# Antibody variants against a helical face of acylphosphatase

The antibody Fv covered a largely helical surface of a bacterial acylphosphatase, together with adjoining strands and the N-terminal tail. Leucine and methionine side chains lay there among lysines, arginines and glutamates, offering both nonpolar and charged partners. All structures and binding outcomes were computed by structure prediction, and none was measured at the bench.

Target sequence: MTEAQANKRIHIWVTGRVQAVGFRAFVEGKAHRLSLTGWVRNVGNDTVEAVAEGEKRRVEEFLMTVKQGPLGSRVDETRVESEPVTGEFSEFSVRRSQ

Starting Fv: VH: QVQLVQSGAEVKKPGASVKVSCKASGYTFTNYYMHWVRQAPGQGLEWMGRIDPDDGDTKYAPRLQDRVTMTRDTSTSTVYMELSSLRSEDTAVYYCARALFSFATGFDYWGQGTTVTVSS VL: DVVMTQSPLSLPVTLGQPASISCKSSQSLVLFVFFLLLNWFQQRPGQSPRRLIYEASDRASGVPDRFSGSGSGTDFTLKISRVEAEDVGVYYCMQTLEDPFTFGQGTRLEIK

Folding the sequences together gives this model.
Amino acid sequence: MTEAQANKRIHIWVTGRVQAVGFRAFVEGKAHRLSLTGWVRNVGNDTVEAVAEGEKRRVEEFLMTVKQGPLGSRVDETRVESEPVTGEFSEFSVRRSQ
Amino acid sequence: QVQLVQSGAEVKKPGASVKVSCKASGYTFTNYYMHWVRQAPGQGLEWMGRIDPDDGDTKYAPRLQDRVTMTRDTSTSTVYMELSSLRSEDTAVYYCARALFSFATGFDYWGQGTTVTVSS
Amino acid sequence: DVVMTQSPLSLPVTLGQPASISCKSSQSLVLFVFFLLLNWFQQRPGQSPRRLIYEASDRASGVPDRFSGSGSGTDFTLKISRVEAEDVGVYYCMQTLEDPFTFGQGTRLEIK
């Protein structure tokens, strides 16, 4: 019997010293380990933006892990929004910077 | 058939160290965090820390950080918890517990516990 | 550290009657409006703890539906609708919002 959990989708912006410190690779690696779909990208010169979709508890773990960030980063601010689940992603990818 | 089998009971003197093992079977060892929780006689539960067996990354309770070390051996699917500079208040049952998550609770399987007695 | 306070610490119950256990945290356990990082465990005499409830209200696999959790913010409740003999043991709440993870003191449920 599986523990039934609703899928969840979050949109997250992380601001600080989060670019050029391996942050996107860190986010992608965590998403893959948690079997989440979505994407991550750099925005401007101080922000990493991501969308993650999947099982609720895995999305919670992803969010908490991303808030900590990898060694060498400094996360100054985190903004999180919930979004409707769409099922539109088949993988978790790194997208072009904005 | 997930199993977590811990090493046997230990009796130690103050100032010594103890190393408790937790051997995992029935699942992919590196996919789950391993947490350690202890329980002094007649007392509640105290979280000690956790290790990610994939890369060996650790996080310890600040109160124990100077005395606790967690390691793993992926070839034997075994996690170790070592507590140094033992004191009488370290007398407790020590449990390993696995979790898919480092922050959200999983603790879905627990070892049988290892009694450590610290006495003069 | 987040302090978790349970009440009562001792809970004698007549078989077949309901039981209710309170857990209060020293700070909100709500993460980003929609995650509740509060968990409940049961420890039967002589056994390892077992997971009952996570996310304040979600039952773990294999846990009977007579167990239910509720609450948000700093105030949480575990209820047993009809206590059975196998429910004897100690019940712990635990928060995982802040490092270190912390447990309540435990509530010992006994049959009177």

Binder residues are prefixed HC (heavy chain) or LC (light chain), and unprefixed residues belong to the target. Numbering is sequential along each chain and follows no antibody scheme. Initially, CDR-H3 lay against the helix carrying R57, E61 and M64, while CDR-L1 reached from that helix to the strands. Each mutant was made from, and compared with, the best design so far, termed the incumbent.

## 1. LC L31M + LC L37Y

The mutant LC L31M + LC L37Y ranked worse than the starting design. LC L31 had rested against L63 and M64, and LC L37 against M64, but the new complex could not be modelled reliably. Compact leucines may have fitted this nonpolar patch better than a flexible methionine or bulky tyrosine, although the two effects were not separated.

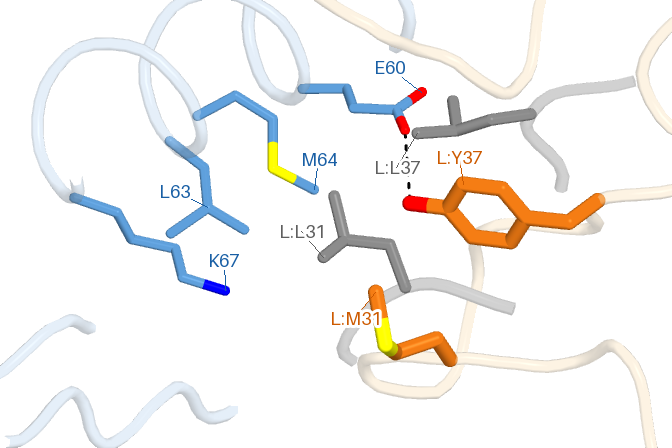
LC L31M + LC L37Y near E60, L63, M64 and K67, with old side chains gray, new ones orange and target residues blue. Only one of the repeated predictions is pictured each time, with dashes for its possible hydrogen bonds; a bond that most other predictions lack is treated as absent in the text.

## 2. HC F103Y + LC V33D

With HC F103Y + LC V33D, predicted binding improved, and this mutant became the incumbent. The tyrosine preserved the backbone hydrogen bond to E61 and the contact with M64. It also leaned on E61 and hydrogen-bonded to Q68, which phenylalanine had only packed against. Neither LC V33 nor LC D33 touched the target consistently. The added hydroxyl, well suited to a glutamine amide, offered a plausible explanation, but neither change was tested alone.

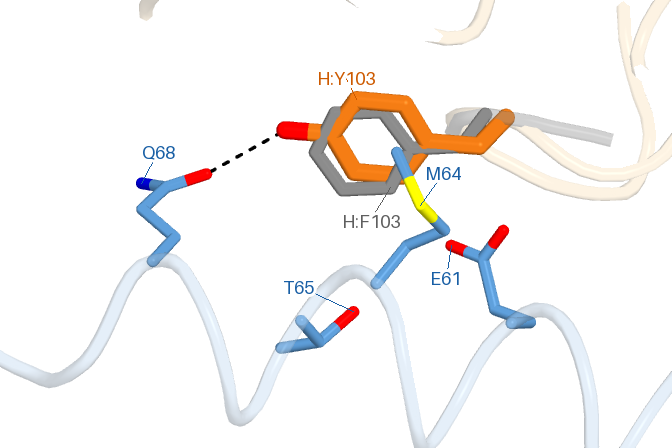
HC F103Y beside E61, M64, T65 and Q68.

## 3. HC F101S + HC Y103R

Combining HC F101S + HC Y103R made the modelled interaction much weaker. HC F101 had nestled among L34, R57, R58 and E61, while HC Y103 lay over E61 and M64. No dependable binding orientation emerged. Removing both rings probably stripped away much of the loop's packing against the helix.

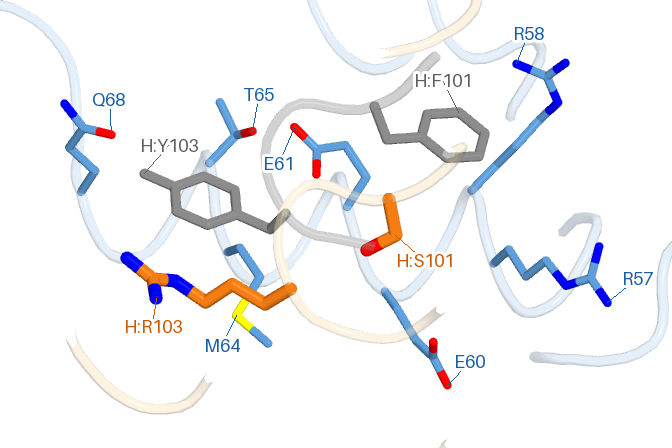
HC F101S + HC Y103R with R57, R58, E60, E61, M64, T65 and Q68.

## 4. HC S102H + HC Y103L

For HC S102H + HC Y103L, predicted affinity decreased sharply. Both original residues had made backbone hydrogen bonds to E61, and the placement of their successors was uncertain. Leucine lacks tyrosine's flat ring and the hydroxyl that reached Q68, but this pair alone could not show which change was responsible.

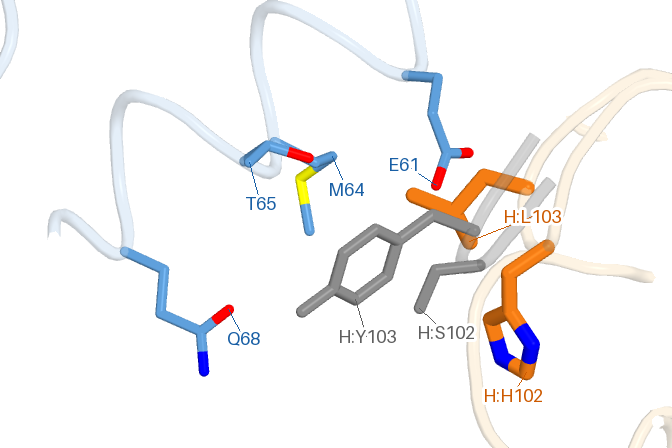
HC S102H + HC Y103L near E61, M64, T65 and Q68.

## 5. LC R59Q

LC R59Q left predicted binding essentially unchanged and was not retained. The arginine had only grazed E3, and the glutamine found no regular partner. Elsewhere, a hydrogen bond from HC K59 to Q68 disappeared. Neither that bond nor the peripheral charge appeared to matter much.

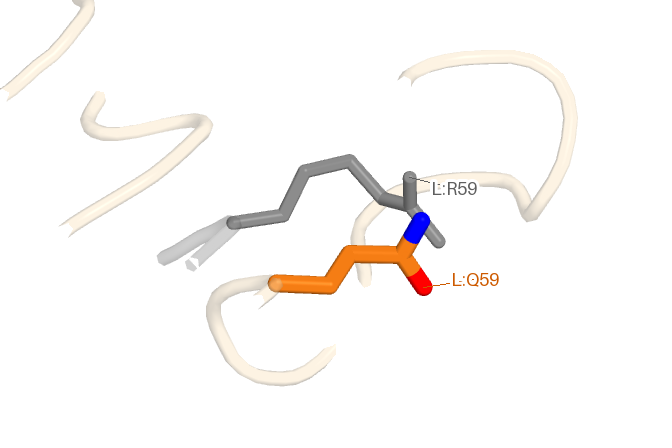
LC R59Q, with no target residue near enough to be drawn.

## 6. HC F101S + HC Y103K

The pair HC F101S + HC Y103K ranked far worse than the incumbent. It removed the rings lying along the helix from R57 to Q68, and no trustworthy complex resulted. Like arginine in mutant 3, lysine did not rescue the loop despite the nearby acidic E61, although the shared serine obscured the effect of either basic residue.

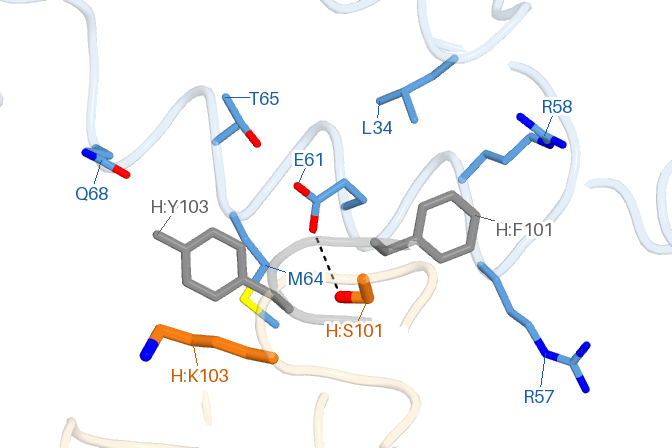
HC F101S + HC Y103K among L34, R57, R58, E61, M64, T65 and Q68.

## 7. HC Y33S + LC F32P

After HC Y33S + LC F32P, predicted binding was greatly reduced. In the incumbent, HC Y33 brushed R33 and E61, and LC F32 sat against V80. The mutant's contacts could not be established. Proline may have distorted CDR-L1 as well as removing a hydrophobic contact, and the lost tyrosine may also have contributed.

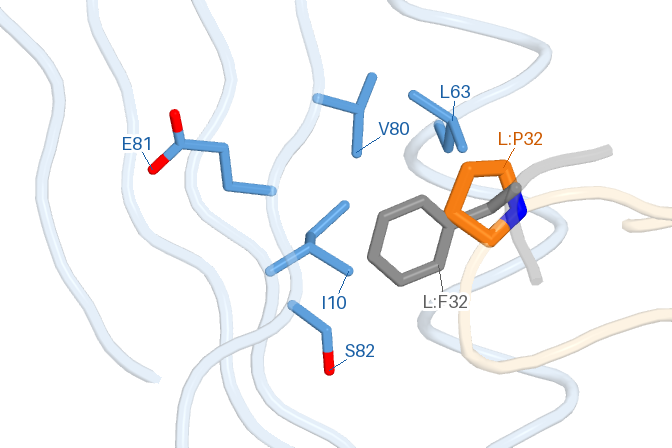
LC F32P, overlaid on the earlier design's pose, with I10, L63, V80, E81 and S82.

## 8. LC F34N

LC F34N increased predicted affinity and was carried forward. The phenylalanine had packed against K8 and S82, whereas the asparagine only skimmed K8 and K56. However, the neighbouring LC D33, introduced in mutant 2, now formed a salt bridge with K8. A smaller polar residue probably suited this lysine-bearing edge and gave the charges room to pair. The gain came despite the loss of the hydrogen bond between HC Y103 and Q68.

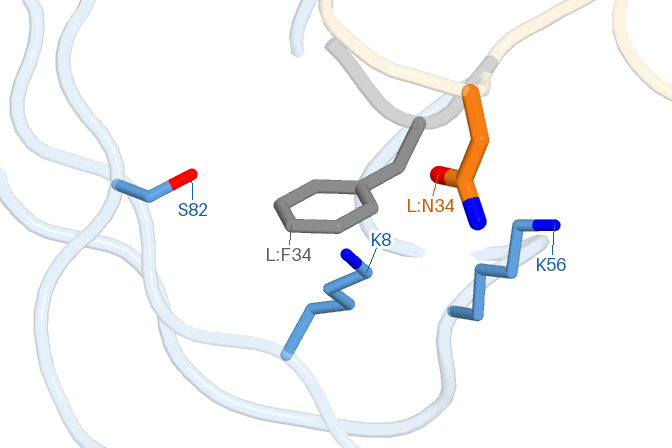
LC F34N beside K8, K56 and S82.

## 9. HC D52S + HC S102R

With HC D52S + HC S102R, the modelled interaction became far weaker. HC D52 had formed a salt bridge with R33, and HC S102 a backbone hydrogen bond to E61. The mutant had no well-defined position on the target. Serine could not replace the charge pair, and arginine may have crowded CDR-H3, so either change could account for the decline.

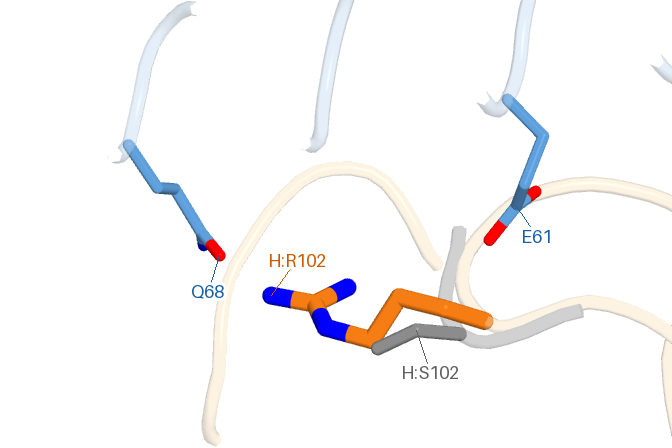
HC S102R near E61 and Q68.

## 10. HC F101E

The single change HC F101E greatly reduced predicted binding. The ring's contacts with L34, R57, R58 and E61 gave way to an uncertain arrangement. Although glutamate might seem to complement the arginines, their long side chains also offer surfaces for packing. Together with L34, they apparently favored a broad nonpolar ring over an opposite charge.

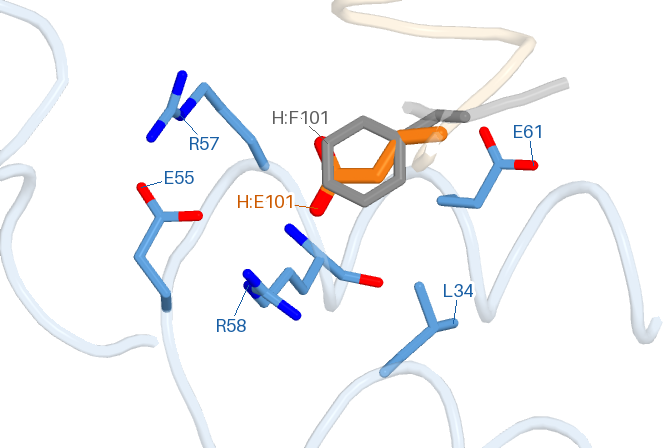
HC F101E among the target's L34, E55, R57, R58 and E61.

## 11. HC Y103I + LC N34K

The combination HC Y103I + LC N34K ranked much worse. HC Y103 had covered E61 and M64, and LC N34 had lightly touched K8 and K56, but no reliable contacts emerged for the replacements. Branched isoleucine may have lain poorly on the helix, while lysine may have been repelled by the target's lysines.

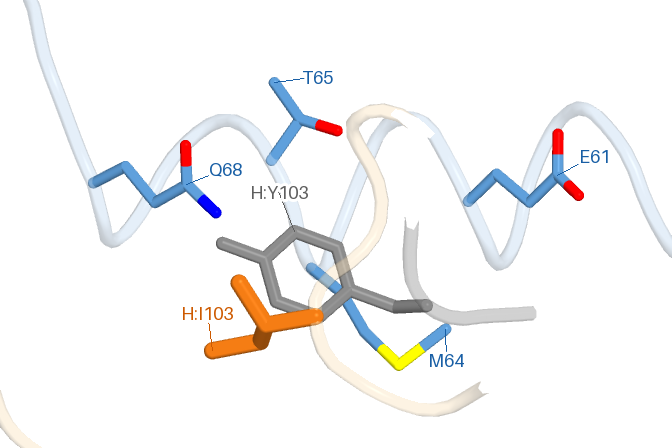
HC Y103I with E61, M64, T65 and Q68.

## 12. HC Y33I + HC F101A

HC Y33I + HC F101A brought a large decrease in predicted affinity. HC Y33 had been resting on R33, and HC F101 in its site beside L34 and R57. The mutant could not be placed with confidence. Alanine presumably left that site mostly empty, though the cost of the isoleucine remained unknown.

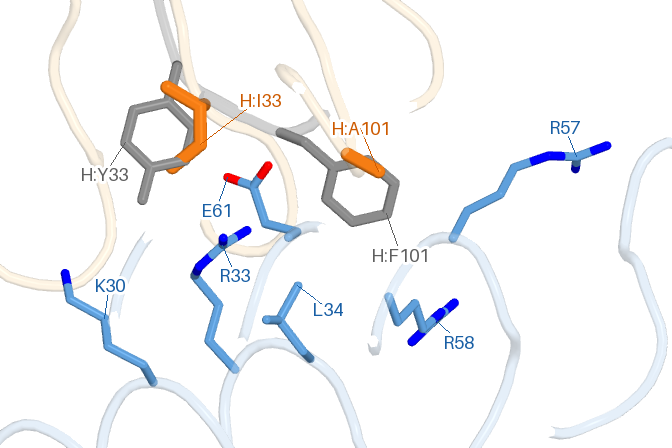
HC Y33I + HC F101A near K30, R33, L34, R57, R58 and E61.

## 13. LC L31F + LC D33S

Introducing LC L31F + LC D33S weakened the modelled interaction severely. LC L31 had fitted against L63, M64 and K67, while LC D33 paired with K8. The new geometry was unresolved, so crowding by phenylalanine and loss of the salt bridge both remained possible causes.

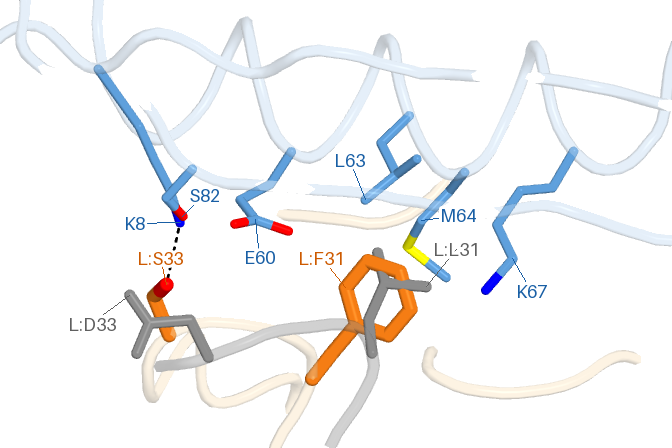
LC L31F + LC D33S with K8, E60, L63, M64, K67 and S82.

## 14. HC F101S

On its own, HC F101S ranked far worse than the incumbent. No convincing interface replaced the one in which the ring met L34, R57, R58 and E61. This supported a need for nonpolar bulk and suggested that the serine could have sufficed to explain mutants 3 and 6.

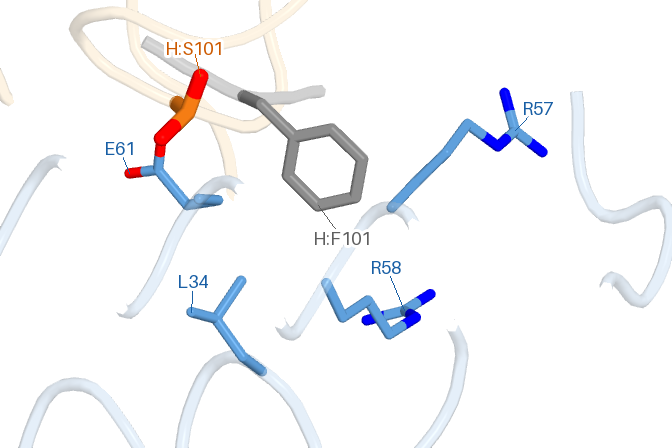
HC F101S beside L34, R57, R58 and E61.

## 15. LC L31N

With LC L31N, predicted binding was sharply reduced. The leucine had contacted L63, M64 and K67, whereas the mutant settled into no clear orientation. Because asparagine is similar in size but polar, the result pointed to hydrophobic character as important here.

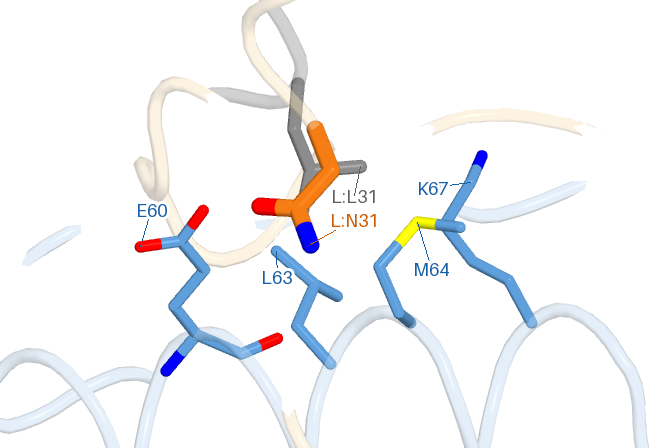
LC L31N, overlaid on the earlier design's pose, with E60, L63, M64 and K67.

## 16. HC S102H + LC L36I

HC S102H + LC L36I made the modelled interaction stronger, and both changes were kept. Histidine maintained the backbone hydrogen bond to E61, and isoleucine, like leucine, scarcely reached E60. Elsewhere, HC Y103 regained its hydrogen bond to Q68, LC Y54 bonded to the E3 backbone and LC D58 to Q5, while HC A104 stopped packing against E61. Contacts at the changed positions did not explain the gain, which may have reflected a shift in seating. The tolerance of histidine also made HC Y103L the likelier liability in mutant 4, although the backgrounds differed.

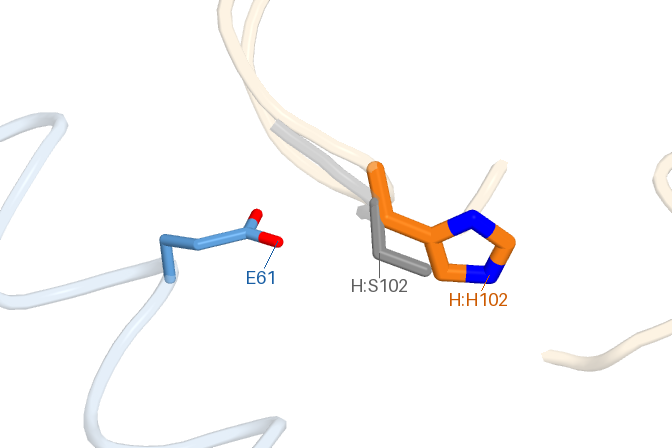
HC S102H next to E61.

## The resulting design and the target's preferences

Mutant 16 was the best design overall and ranked far better than the start. It carried HC S102H + HC F103Y + LC V33D + LC F34N + LC L36I.

Final Fv: VH: QVQLVQSGAEVKKPGASVKVSCKASGYTFTNYYMHWVRQAPGQGLEWMGRIDPDDGDTKYAPRLQDRVTMTRDTSTSTVYMELSSLRSEDTAVYYCARALFHYATGFDYWGQGTTVTVSS VL: DVVMTQSPLSLPVTLGQPASISCKSSQSLVLFDNFILLNWFQQRPGQSPRRLIYEASDRASGVPDRFSGSGSGTDFTLKISRVEAEDVGVYYCMQTLEDPFTFGQGTRLEIK

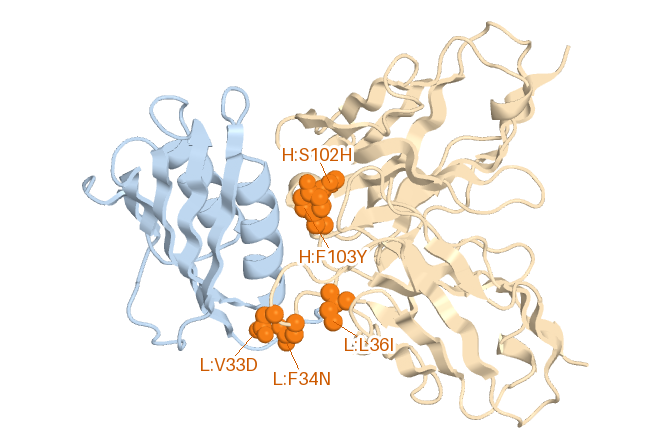
The whole final complex, with the target pale blue, the binder pale orange and side chains differing from the start as orange spheres.

The predictions favored nonpolar anchors surrounded by polar partners. Single changes gave the clearest support to an aromatic ring at HC 101, among L34, R57, R58 and E61, and to leucine at LC 31, against L63, M64 and K67. Paired changes suggested keeping an aromatic residue, preferably tyrosine, at HC 103. Serine or histidine at HC 102 preserved the backbone bond to E61. LC F32, LC F35 and LC L37 extended the hydrophobic contact, though none was tested alone.

At the rim, the predictions favored a small neutral polar residue at LC 34 and were consistent with keeping aspartates at LC 33 and HC 52, opposite K8 and R33. They argued against small or charged residues at HC 101 and a polar one at LC 31. More tentatively, they disfavored nonaromatic residues at HC 103, arginine at HC 102, added bulk at LC 31, proline at LC 32 and lysine at LC 34.